A helical surface that mixes oily side chains with charges of both signs poses a chemical problem: a binder has to cover the nonpolar patches without stranding the charged groups beside them. The target here, a plasmid stabilization system protein or possibly one domain of it, offers such a surface, and the binder is a nanobody. All structures and outcomes are computed rather than measured, with the effect of each change inferred from a model of the complex.

Target sequence: MYHVLISKKAKKFLKNLDFKRRARVLKVLETLEENPIPFRLYDMKKLEGMENAYRIRIGKLRITYELHLNDFLIKVRYIGPREGAYK

Starting nanobody: QVQLVESGGGLVQAGGSLRLSCAASGRTENIFYMGWFRQAPGKEREFVAVVWLRFGIIDYAHSVKGRFTISRDNAKNTVYLQMNSLKPEDTAVYYCAVDRRLSITDYKDYWGQGTQVTVSS

The predicted pose of the binder on its target:
């Protein structure tokens, strides 16, 4: 089981979401603890040029995270709209 | 199958305090969140406060920050809402809610029947 760490910037964005969208995002993060690459469950892809980095799409929102296999860690780097995910 | 029983509501003057309790019983494993919502007459139900159990995150609606505190008794599956500096606009039926994880992507929410809080000016 992996431990999910959420960056300060991503936490700030979560606090600005309405309750429904915040719950949706947090449920995805809970899934990552048991299934760190949930290709069968979510619309996602591996990010090119980065080691073990992935993006999940939830409606208009994107979650970008890094999978650290040896440490059993998932580091969530970005939660936000599409524009911010590419910056 | 989760049963939720709220208590602690009542009539209080503006500036006063109340403490709400919500006891959960039945199938209480794998709780994703426990929280409080409220509904004033003629308005939609709105979020008040929540504990996201998996991530240790506590969130409040902007209108209650600094005045309300949510807490949980780890031993009793009970969540509390301490409401201080109450205002007439806090008048509402307050609902306890629990969201359980049934499977990796399947969740179900459960609601209490509500407790009335009335704040007079």
């Amino acid at each position: 089981m992996y431990h999910v760490l959420i960056s300060k910037k991503a936490k700030k964005f979560l606090k600005n979401l309405d309750f429904k969208r915040r719950a949706r995002v947090l449920k995805v993060l809970e899934t990552l603890e048991e299934n760190p690459i949930p290709f069968r469950l979510y619309d996602m892809k591996k990010l090119e040029g980065m080691e073990n980095a992935y993006r999940i799409r939830i409606g208009k929102l994107r979650i970008t995270y890094e999978l650290h296999l040896n440490d059993f860690l998932i580091k969530v780097r970005y939660i936000g709209p599409r524009e911010g995910a590419y910056k | 199958q989760v049963q939720l029983v709220e208590s602690g509501g009542g009539l209080v003057q503006a500036g006063g305090s109340l403490r709400l309790s919500c006891a959960a019983s039945g199938r209480t494993e794998n709780i994703f969140y426990m929280g409080w919502f409220r509904q004033a007459p003629g308005k939609e139900r709105e979020f008040v406060a929540v504990v996201w159990l998996r991530f240790g995150i506590i969130d409040y609606a902007h209108s209650v920050k600094g005045r309300f505190t949510i807490s949980r008794d780890n031993a009793k599956n009970t969540v509390y809402l301490q409401m201080n500096s109450l205002k007439p606009e806090d008048t509402a039926v307050y609902y306890c809610a629990v969201d359980r994880r049934l499977s990796i992507t399947d969740y179900k929410d459960y609601w209490g029947q509500g407790t009335q809080v009335t704040v007079s000016s």

Residues are numbered sequentially along each chain, with no antibody scheme. The target's helices present nonpolar F19, A23, L26 and L29, basic R22 and K27, polar T31, and acidic E30, E33 and E34, with L41 on a nearby loop. The nanobody meets them with its three binding loops, CDR1 to CDR3, and part of its framework. Every change is made in the nanobody, and each round is compared with the parent sequence, meaning the best design so far.

Does predicted binding rise after L102I? No, it stays about flat. Neither leucine nor isoleucine at this CDR3 position makes steady contact with the target, so moving a branch point along the side chain probably alters little at the interface. The parent sequence keeps L102.

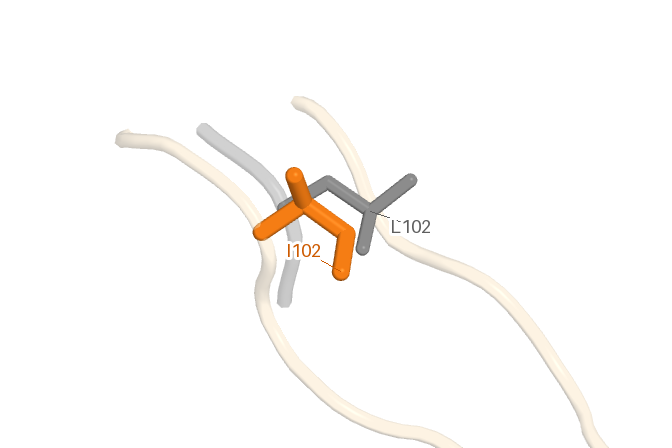
L102I has no target residue close enough to draw; close-ups show the old side chain in gray, the new one in orange and target residues in blue. In every panel, a dashed line is a polar contact in that particular model; the text follows the consensus of the predictions, so the two can differ.

Is predicted binding gained or reduced with R101L? It is greatly reduced. In CDR3, R101 lies against the target's E30 and forms salt bridges with E30 and E34. Leucine cannot pair with either carboxylate, and the variant has no reliable modelled placement. The lost positive charge is a likely contributor, and R101 stays.

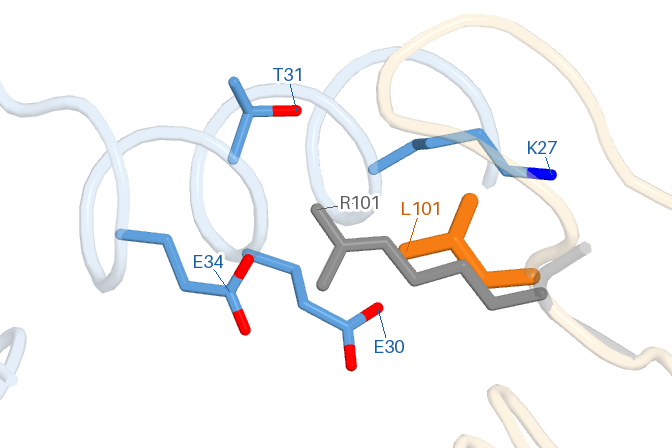
R101L with target K27, E30, T31 and E34.

Would the F32W variant be preferred over the parent sequence for engaging the target? No, the parent is predicted to bind far better. F32 in CDR1 rests against target L26, K27 and E30, whereas the tryptophan variant cannot be positioned with confidence. The larger indole may not fit the space that a phenyl ring occupies, so F32 is kept.

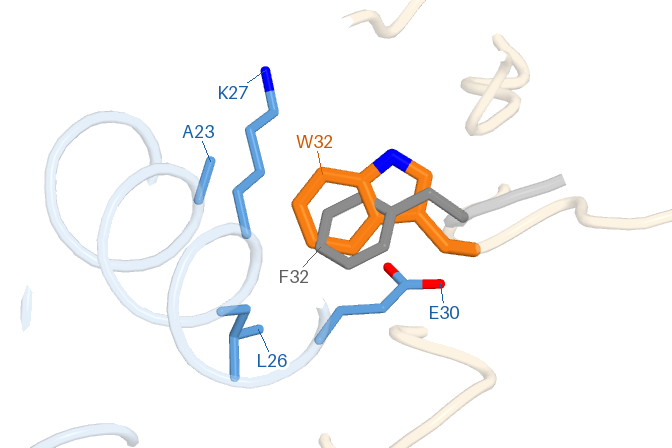
F32W with target A23, L26, K27 and E30.

Do W52F, L53V and R54K, all in CDR2, compromise recognition of the target? No, predicted recognition improves. F52 covers target F19, R22, A23 and L26 just as tryptophan does, while position 53 makes no steady contact in either form. R54 forms salt bridges with target E30 and E33; K54 touches both but bridges only to E33 in this model.

Nearby, the nanobody's F32 trades target E30 for A23, and its I57 reaches target L26. Smaller side chains may let the loops settle against the helix, although no single change can take the credit. All three enter the parent sequence.

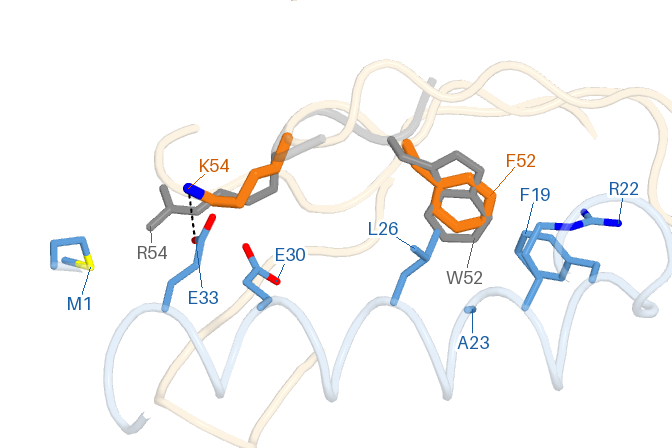
W52F and R54K with target F19, R22, A23, L26, E30 and E33.

Do I58L and T105V bring about stronger binding than that of the parent sequence? Yes, stronger binding is predicted. Position 58 in CDR2 has no steady target contact before or after. In CDR3, V105 touches target L41 as threonine does, with a methyl group in place of the hydroxyl. That plausibly suits a leucine neighbor, but the two changes are not tested apart. Both are carried forward.

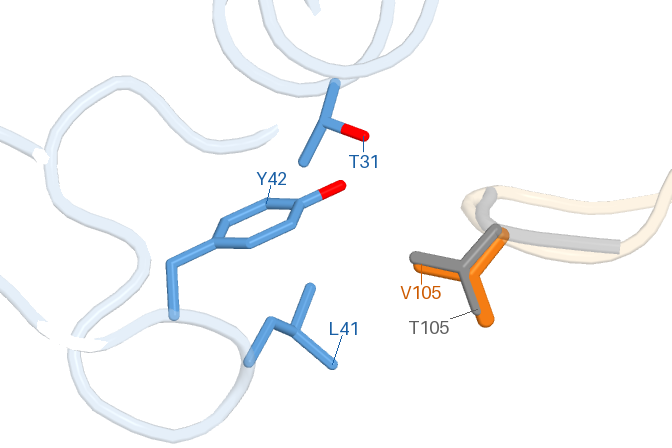
T105V with target T31, L41 and Y42.

Does predicted binding rise after V50T, K54Y and R101Y? No, it falls steeply, and no dependable arrangement of the complex emerges. In the parent, V50 of CDR2 touches target F19, while K54 and R101 pair with target E33 and E34 respectively. The variant puts a hydroxyl near a nonpolar ring and removes both positive charges. Any of these could contribute, and none is kept.

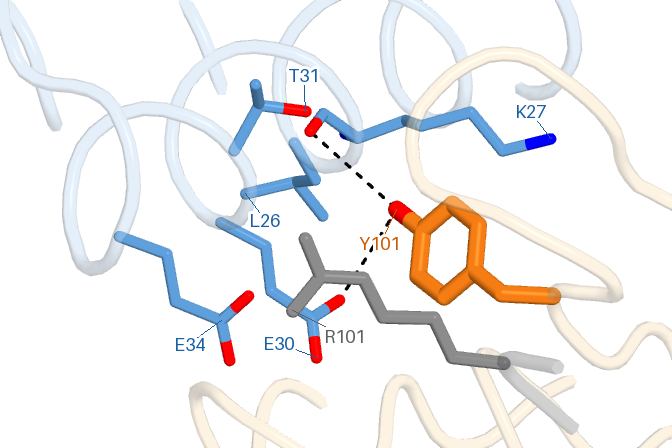
R101Y with target L26, K27, E30, T31 and E34.

Is predicted binding gained or reduced with V50L and D59Q in CDR2? It is sharply reduced. L50 still touches target F19. Q59 gives up the aspartate's salt bridge with target R22, though it stays against that residue, reaches F19 and hydrogen-bonds to the backbone of target L17. The nanobody's I57 also meets R22. The new contacts may be a poor trade for a charge pair, or leucine may crowd F19. The parent sequence stands.

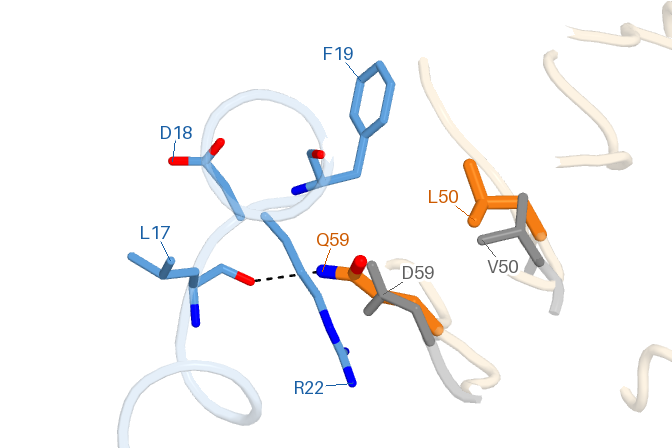
D59Q and V50L with target L17, D18, F19 and R22.

Would the D109I variant be preferred over the parent sequence for engaging the target? Yes, it is predicted to bind better. Neither residue at this CDR3 position touches the target steadily, so the contacts do not explain the gain. An effect on loop shape or overall charge is possible, but that is conjecture. I109 joins the parent sequence.

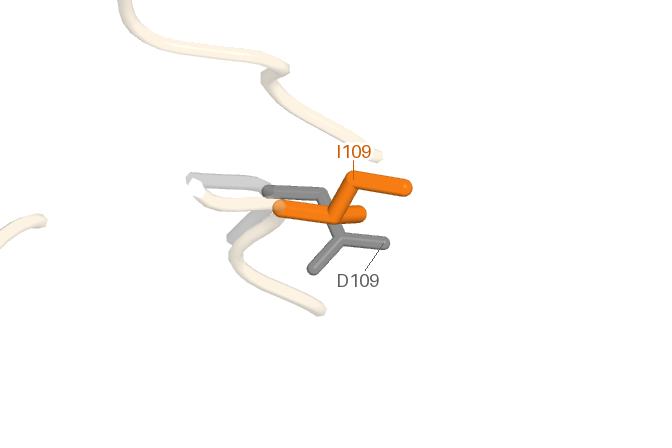
D109I, with no target residue close enough to draw.

Do D99E and R101L in CDR3 compromise recognition of the target? Yes, predicted recognition is compromised. E99 preserves the salt bridge with target K27. L101 leans on target K27 and E30 but loses the arginine's bridge to E34.

The rest of CDR3 shifts too: I104 loses its backbone hydrogen bond to target T31, V105 leaves target L41, and Y107 no longer rests against target K27. New contacts, from the nanobody's K54, F55 and I104 to target E30, V4 and Y42 respectively, evidently do not compensate. The result agrees with the earlier test of R101L alone, and both changes are dropped.

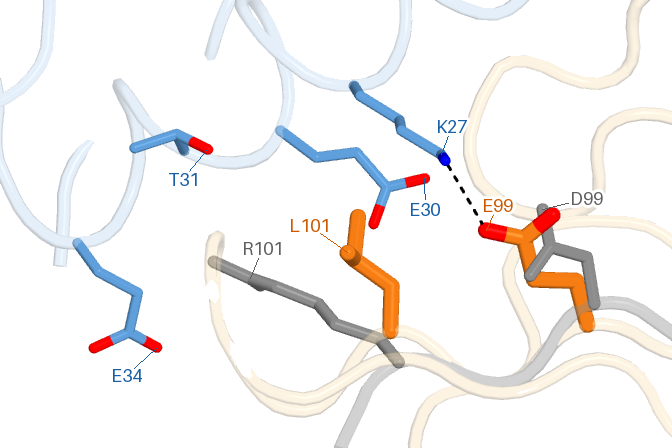
R101L and D99E with target K27, E30, T31 and E34.

Do D59E, R101K and V105Y bring about stronger binding than that of the parent sequence? No, predicted binding weakens greatly. E59 keeps the salt bridge with target R22 and adds contact with target F19, including a hydrogen bond to its backbone. K101 still touches target E30 and pairs with E34, Y105 still meets target L41, and the nanobody's K54 now leans on E30. These contacts do not explain the loss, but they show that preserving charges is no guarantee. The parent sequence stays.

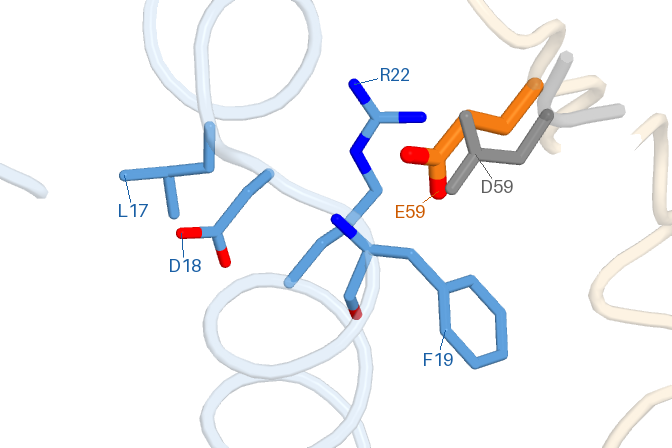
D59E with target L17, D18, F19 and R22.

Does predicted binding rise after F32I, D99W and I104L? No, it falls a long way, leaving the nanobody's placement uncertain. In the parent, F32 spans target A23, L26, K27 and E30, D99 pairs with K27, and I104 nestles against target T31 and L41. Losing both a flat ring and an acid around K27 could be costly, though the effects cannot be separated. None of the three is adopted.

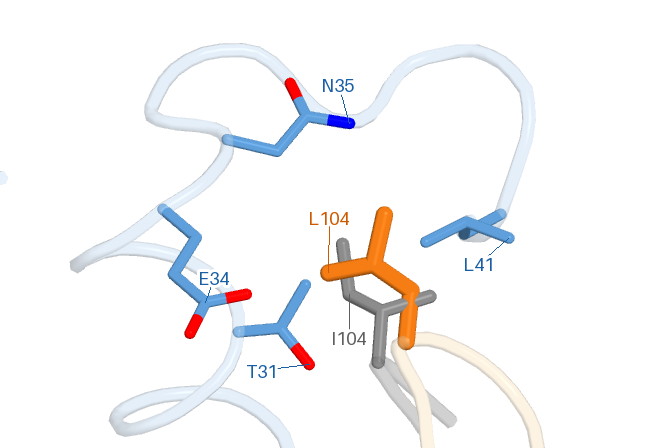
I104L with target T31, E34, N35 and L41.

Is predicted binding gained or reduced with R101P? It is reduced. Proline makes no steady target contact, so the arginine's contact with target E30 and its bridge to E34 disappear. The nanobody's F32 also leaves E30 as K54 settles against it, and I104 loses its backbone hydrogen bond to target T31. That bond is also lost in the round with D99E and R101L, which suggests that arginine helps position CDR3 as well as supplying charge. R101 remains.

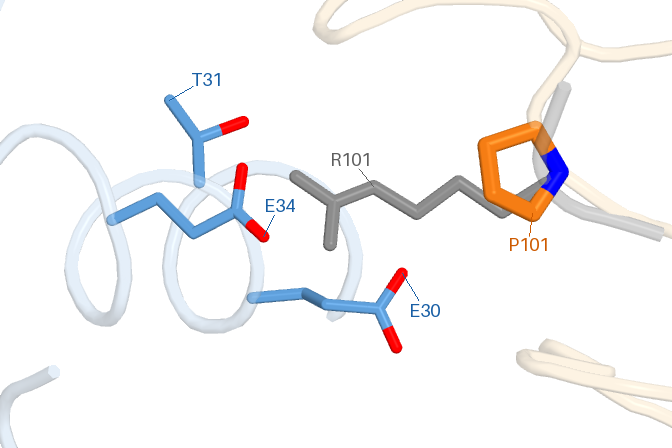
R101P with target E30, T31 and E34.

Would the variant with K54R, F55E and D99W be preferred over the parent sequence for engaging the target? No, the parent is predicted to bind far better, and the variant finds no trustworthy fit. Arginine could in principle take over the current parent's salt bridges from K54 to target E30 and E33, as it does in the starting design. F55E, however, puts an acid where a CDR2 ring covers target L26, L29 and E30, and D99W removes the partner of target K27. These two are the likelier culprits, and the whole set is discarded.

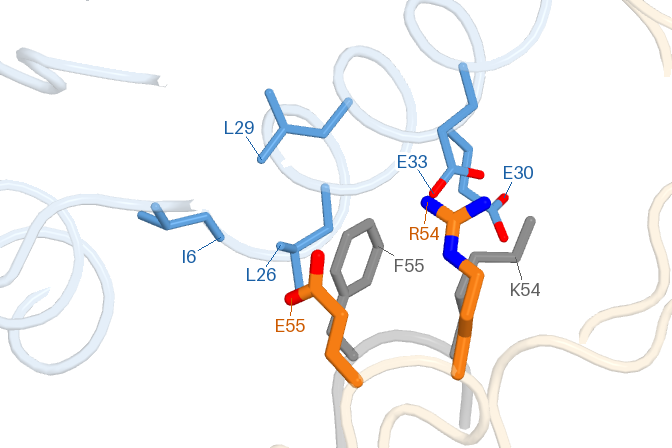
F55E and K54R, laid onto the parent's pose, with target I6, L26, L29, E30 and E33.

Do F52V, K54N and D99Q compromise recognition of the target? Yes, predicted recognition suffers badly, with no well-defined complex. Valine is much smaller than the ring that spans target F19, R22, A23 and L26. The two neutral amides can hydrogen-bond, but cannot replace the salt bridges from K54 to target E30 and E33 or from D99 to target K27. Shape and charge probably both suffer, and the parent sequence is retained.

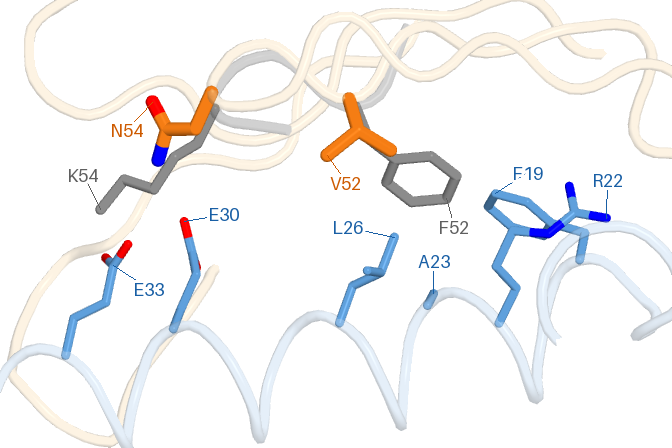
F52V and K54N, laid onto the parent's pose, with target F19, R22, A23, L26, E30 and E33.

Do F55E and Y107M bring about stronger binding than that of the parent sequence? No, predicted binding is far weaker and the orientation is unresolved. Glutamate again replaces the ring beside target L26 and L29, where it might also repel target E30. In CDR3, Y107 lies along target K27 and hydrogen-bonds to E30, a bond that methionine has no hydroxyl to make. Either loss could matter, and neither change is kept.

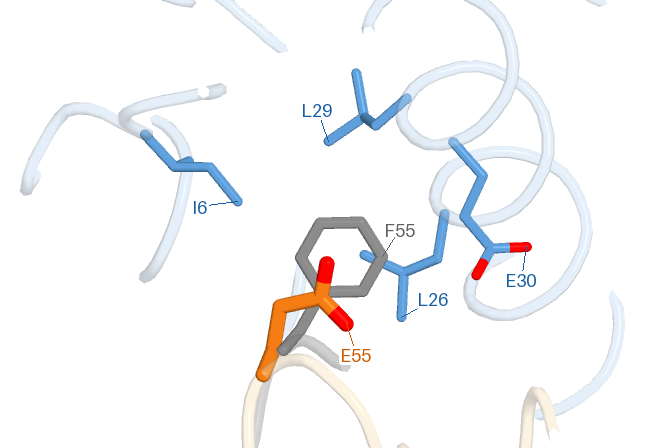
F55E, laid onto the parent's pose, with target I6, L26, L29 and E30.

Does predicted binding rise after F32L, Y33Q and I104L? No, it drops heavily. L32 retains target K27 but loses A23, L26 and E30, while Q33 in CDR1 still touches target F19. L104 keeps the backbone hydrogen bond to target T31, but its side chain moves from T31 and L41 to the more polar E34 and N35. The nanobody's F55 leaves target E30, and its I57 picks up target L14. Poorer coverage of nonpolar surface is a plausible cause, and the parent sequence stands.

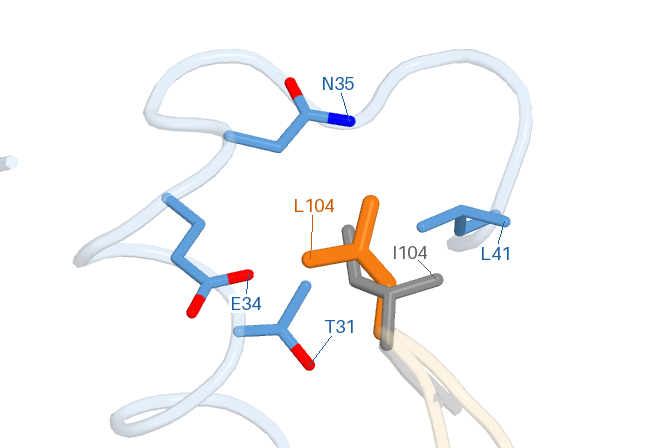
I104L with target T31, E34, N35 and L41.

Is predicted binding gained or reduced with F32P, Y33L and R101F? It is greatly reduced, and the model offers no convincing placement. CDR1 loses the rings that cover the target's helix from F19 to E30, and proline may also distort the loop. Phenylalanine at 101 cannot form the salt bridge with target E34. The blame cannot be divided, and all three changes are left behind.

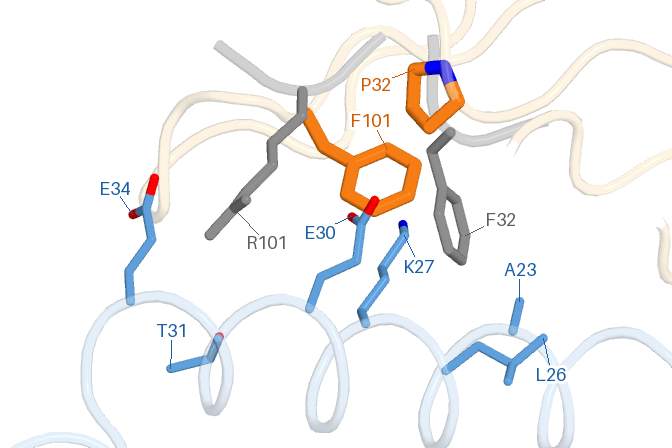
R101F and F32P, laid onto the parent's pose, with target A23, L26, K27, E30, T31 and E34.

Would the variant with F55D and D59Y be preferred over the parent sequence for engaging the target? No, the parent is predicted to bind far better, and the variant has no secure docking position. Aspartate at 55 puts a charge beside target L26, L29 and E30, while tyrosine at 59 removes the salt bridge with target R22. Trading the places of a ring and an acid plausibly mismatches both patches, and neither change is kept.

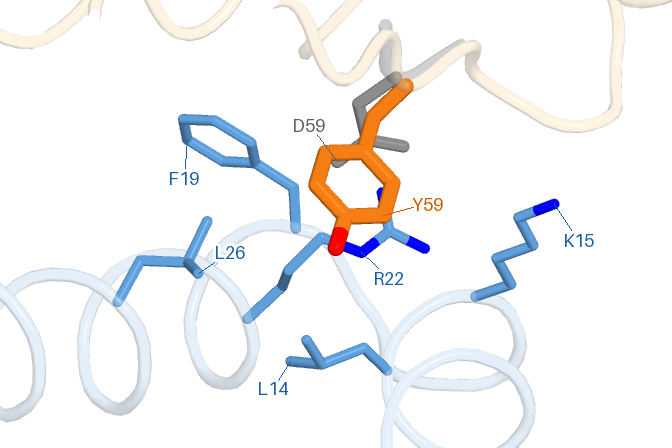
D59Y, laid onto the parent's pose, with target L14, K15, F19, R22 and L26.

The best design overall carries W52F, L53V, R54K, I58L, T105V and D109I. It is predicted to bind far better than the starting nanobody, and its interface is modelled with confidence.

Final nanobody: QVQLVESGGGLVQAGGSLRLSCAASGRTENIFYMGWFRQAPGKEREFVAVVFVKFGILDYAHSVKGRFTISRDNAKNTVYLQMNSLKPEDTAVYYCAVDRRLSIVDYKIYWGQGTQVTVSS

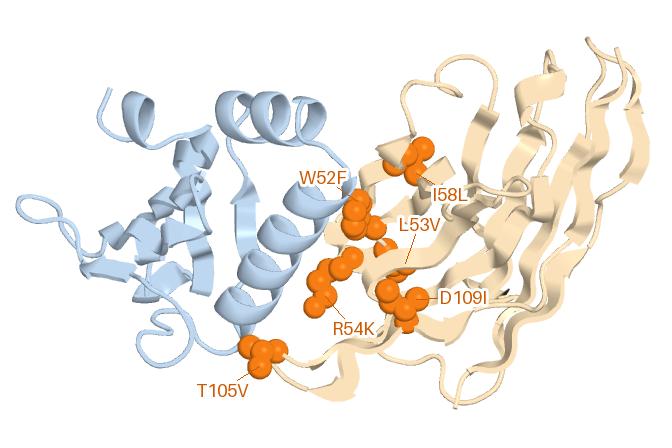
The whole final complex, with the target in pale blue, the nanobody in pale orange and side chains that differ from the start as orange spheres.

For this target, the predictions favor aromatic coverage of the helix, edged with matching charges. The nanobody's F32, F52 and F55 cover the stretch from target F19 to E30, with I57 helping at L26, while its Y33, F37, F47 and V50 gather around target F19. In CDR3, I104 and V105 supply branched nonpolar side chains for target L41, and the backbone of I104 bonds to target T31.

The favored charges are acids at nanobody positions 59 and 99, facing target R22 and K27, and bases at 54 and 101, facing target E30, E33 and E34. The hydroxyl of the nanobody's Y107 adds a hydrogen bond to E30. Isoleucine is also favored over aspartate at 109, for reasons the contacts do not reveal.

The predictions most directly discourage tryptophan at 32 and leucine or proline at 101. With less certainty, because these changes come in groups, they also argue against removing the rings at 32 or 52, placing an acid at 55, neutralizing the other salt-bridge partners, or putting leucine at 104.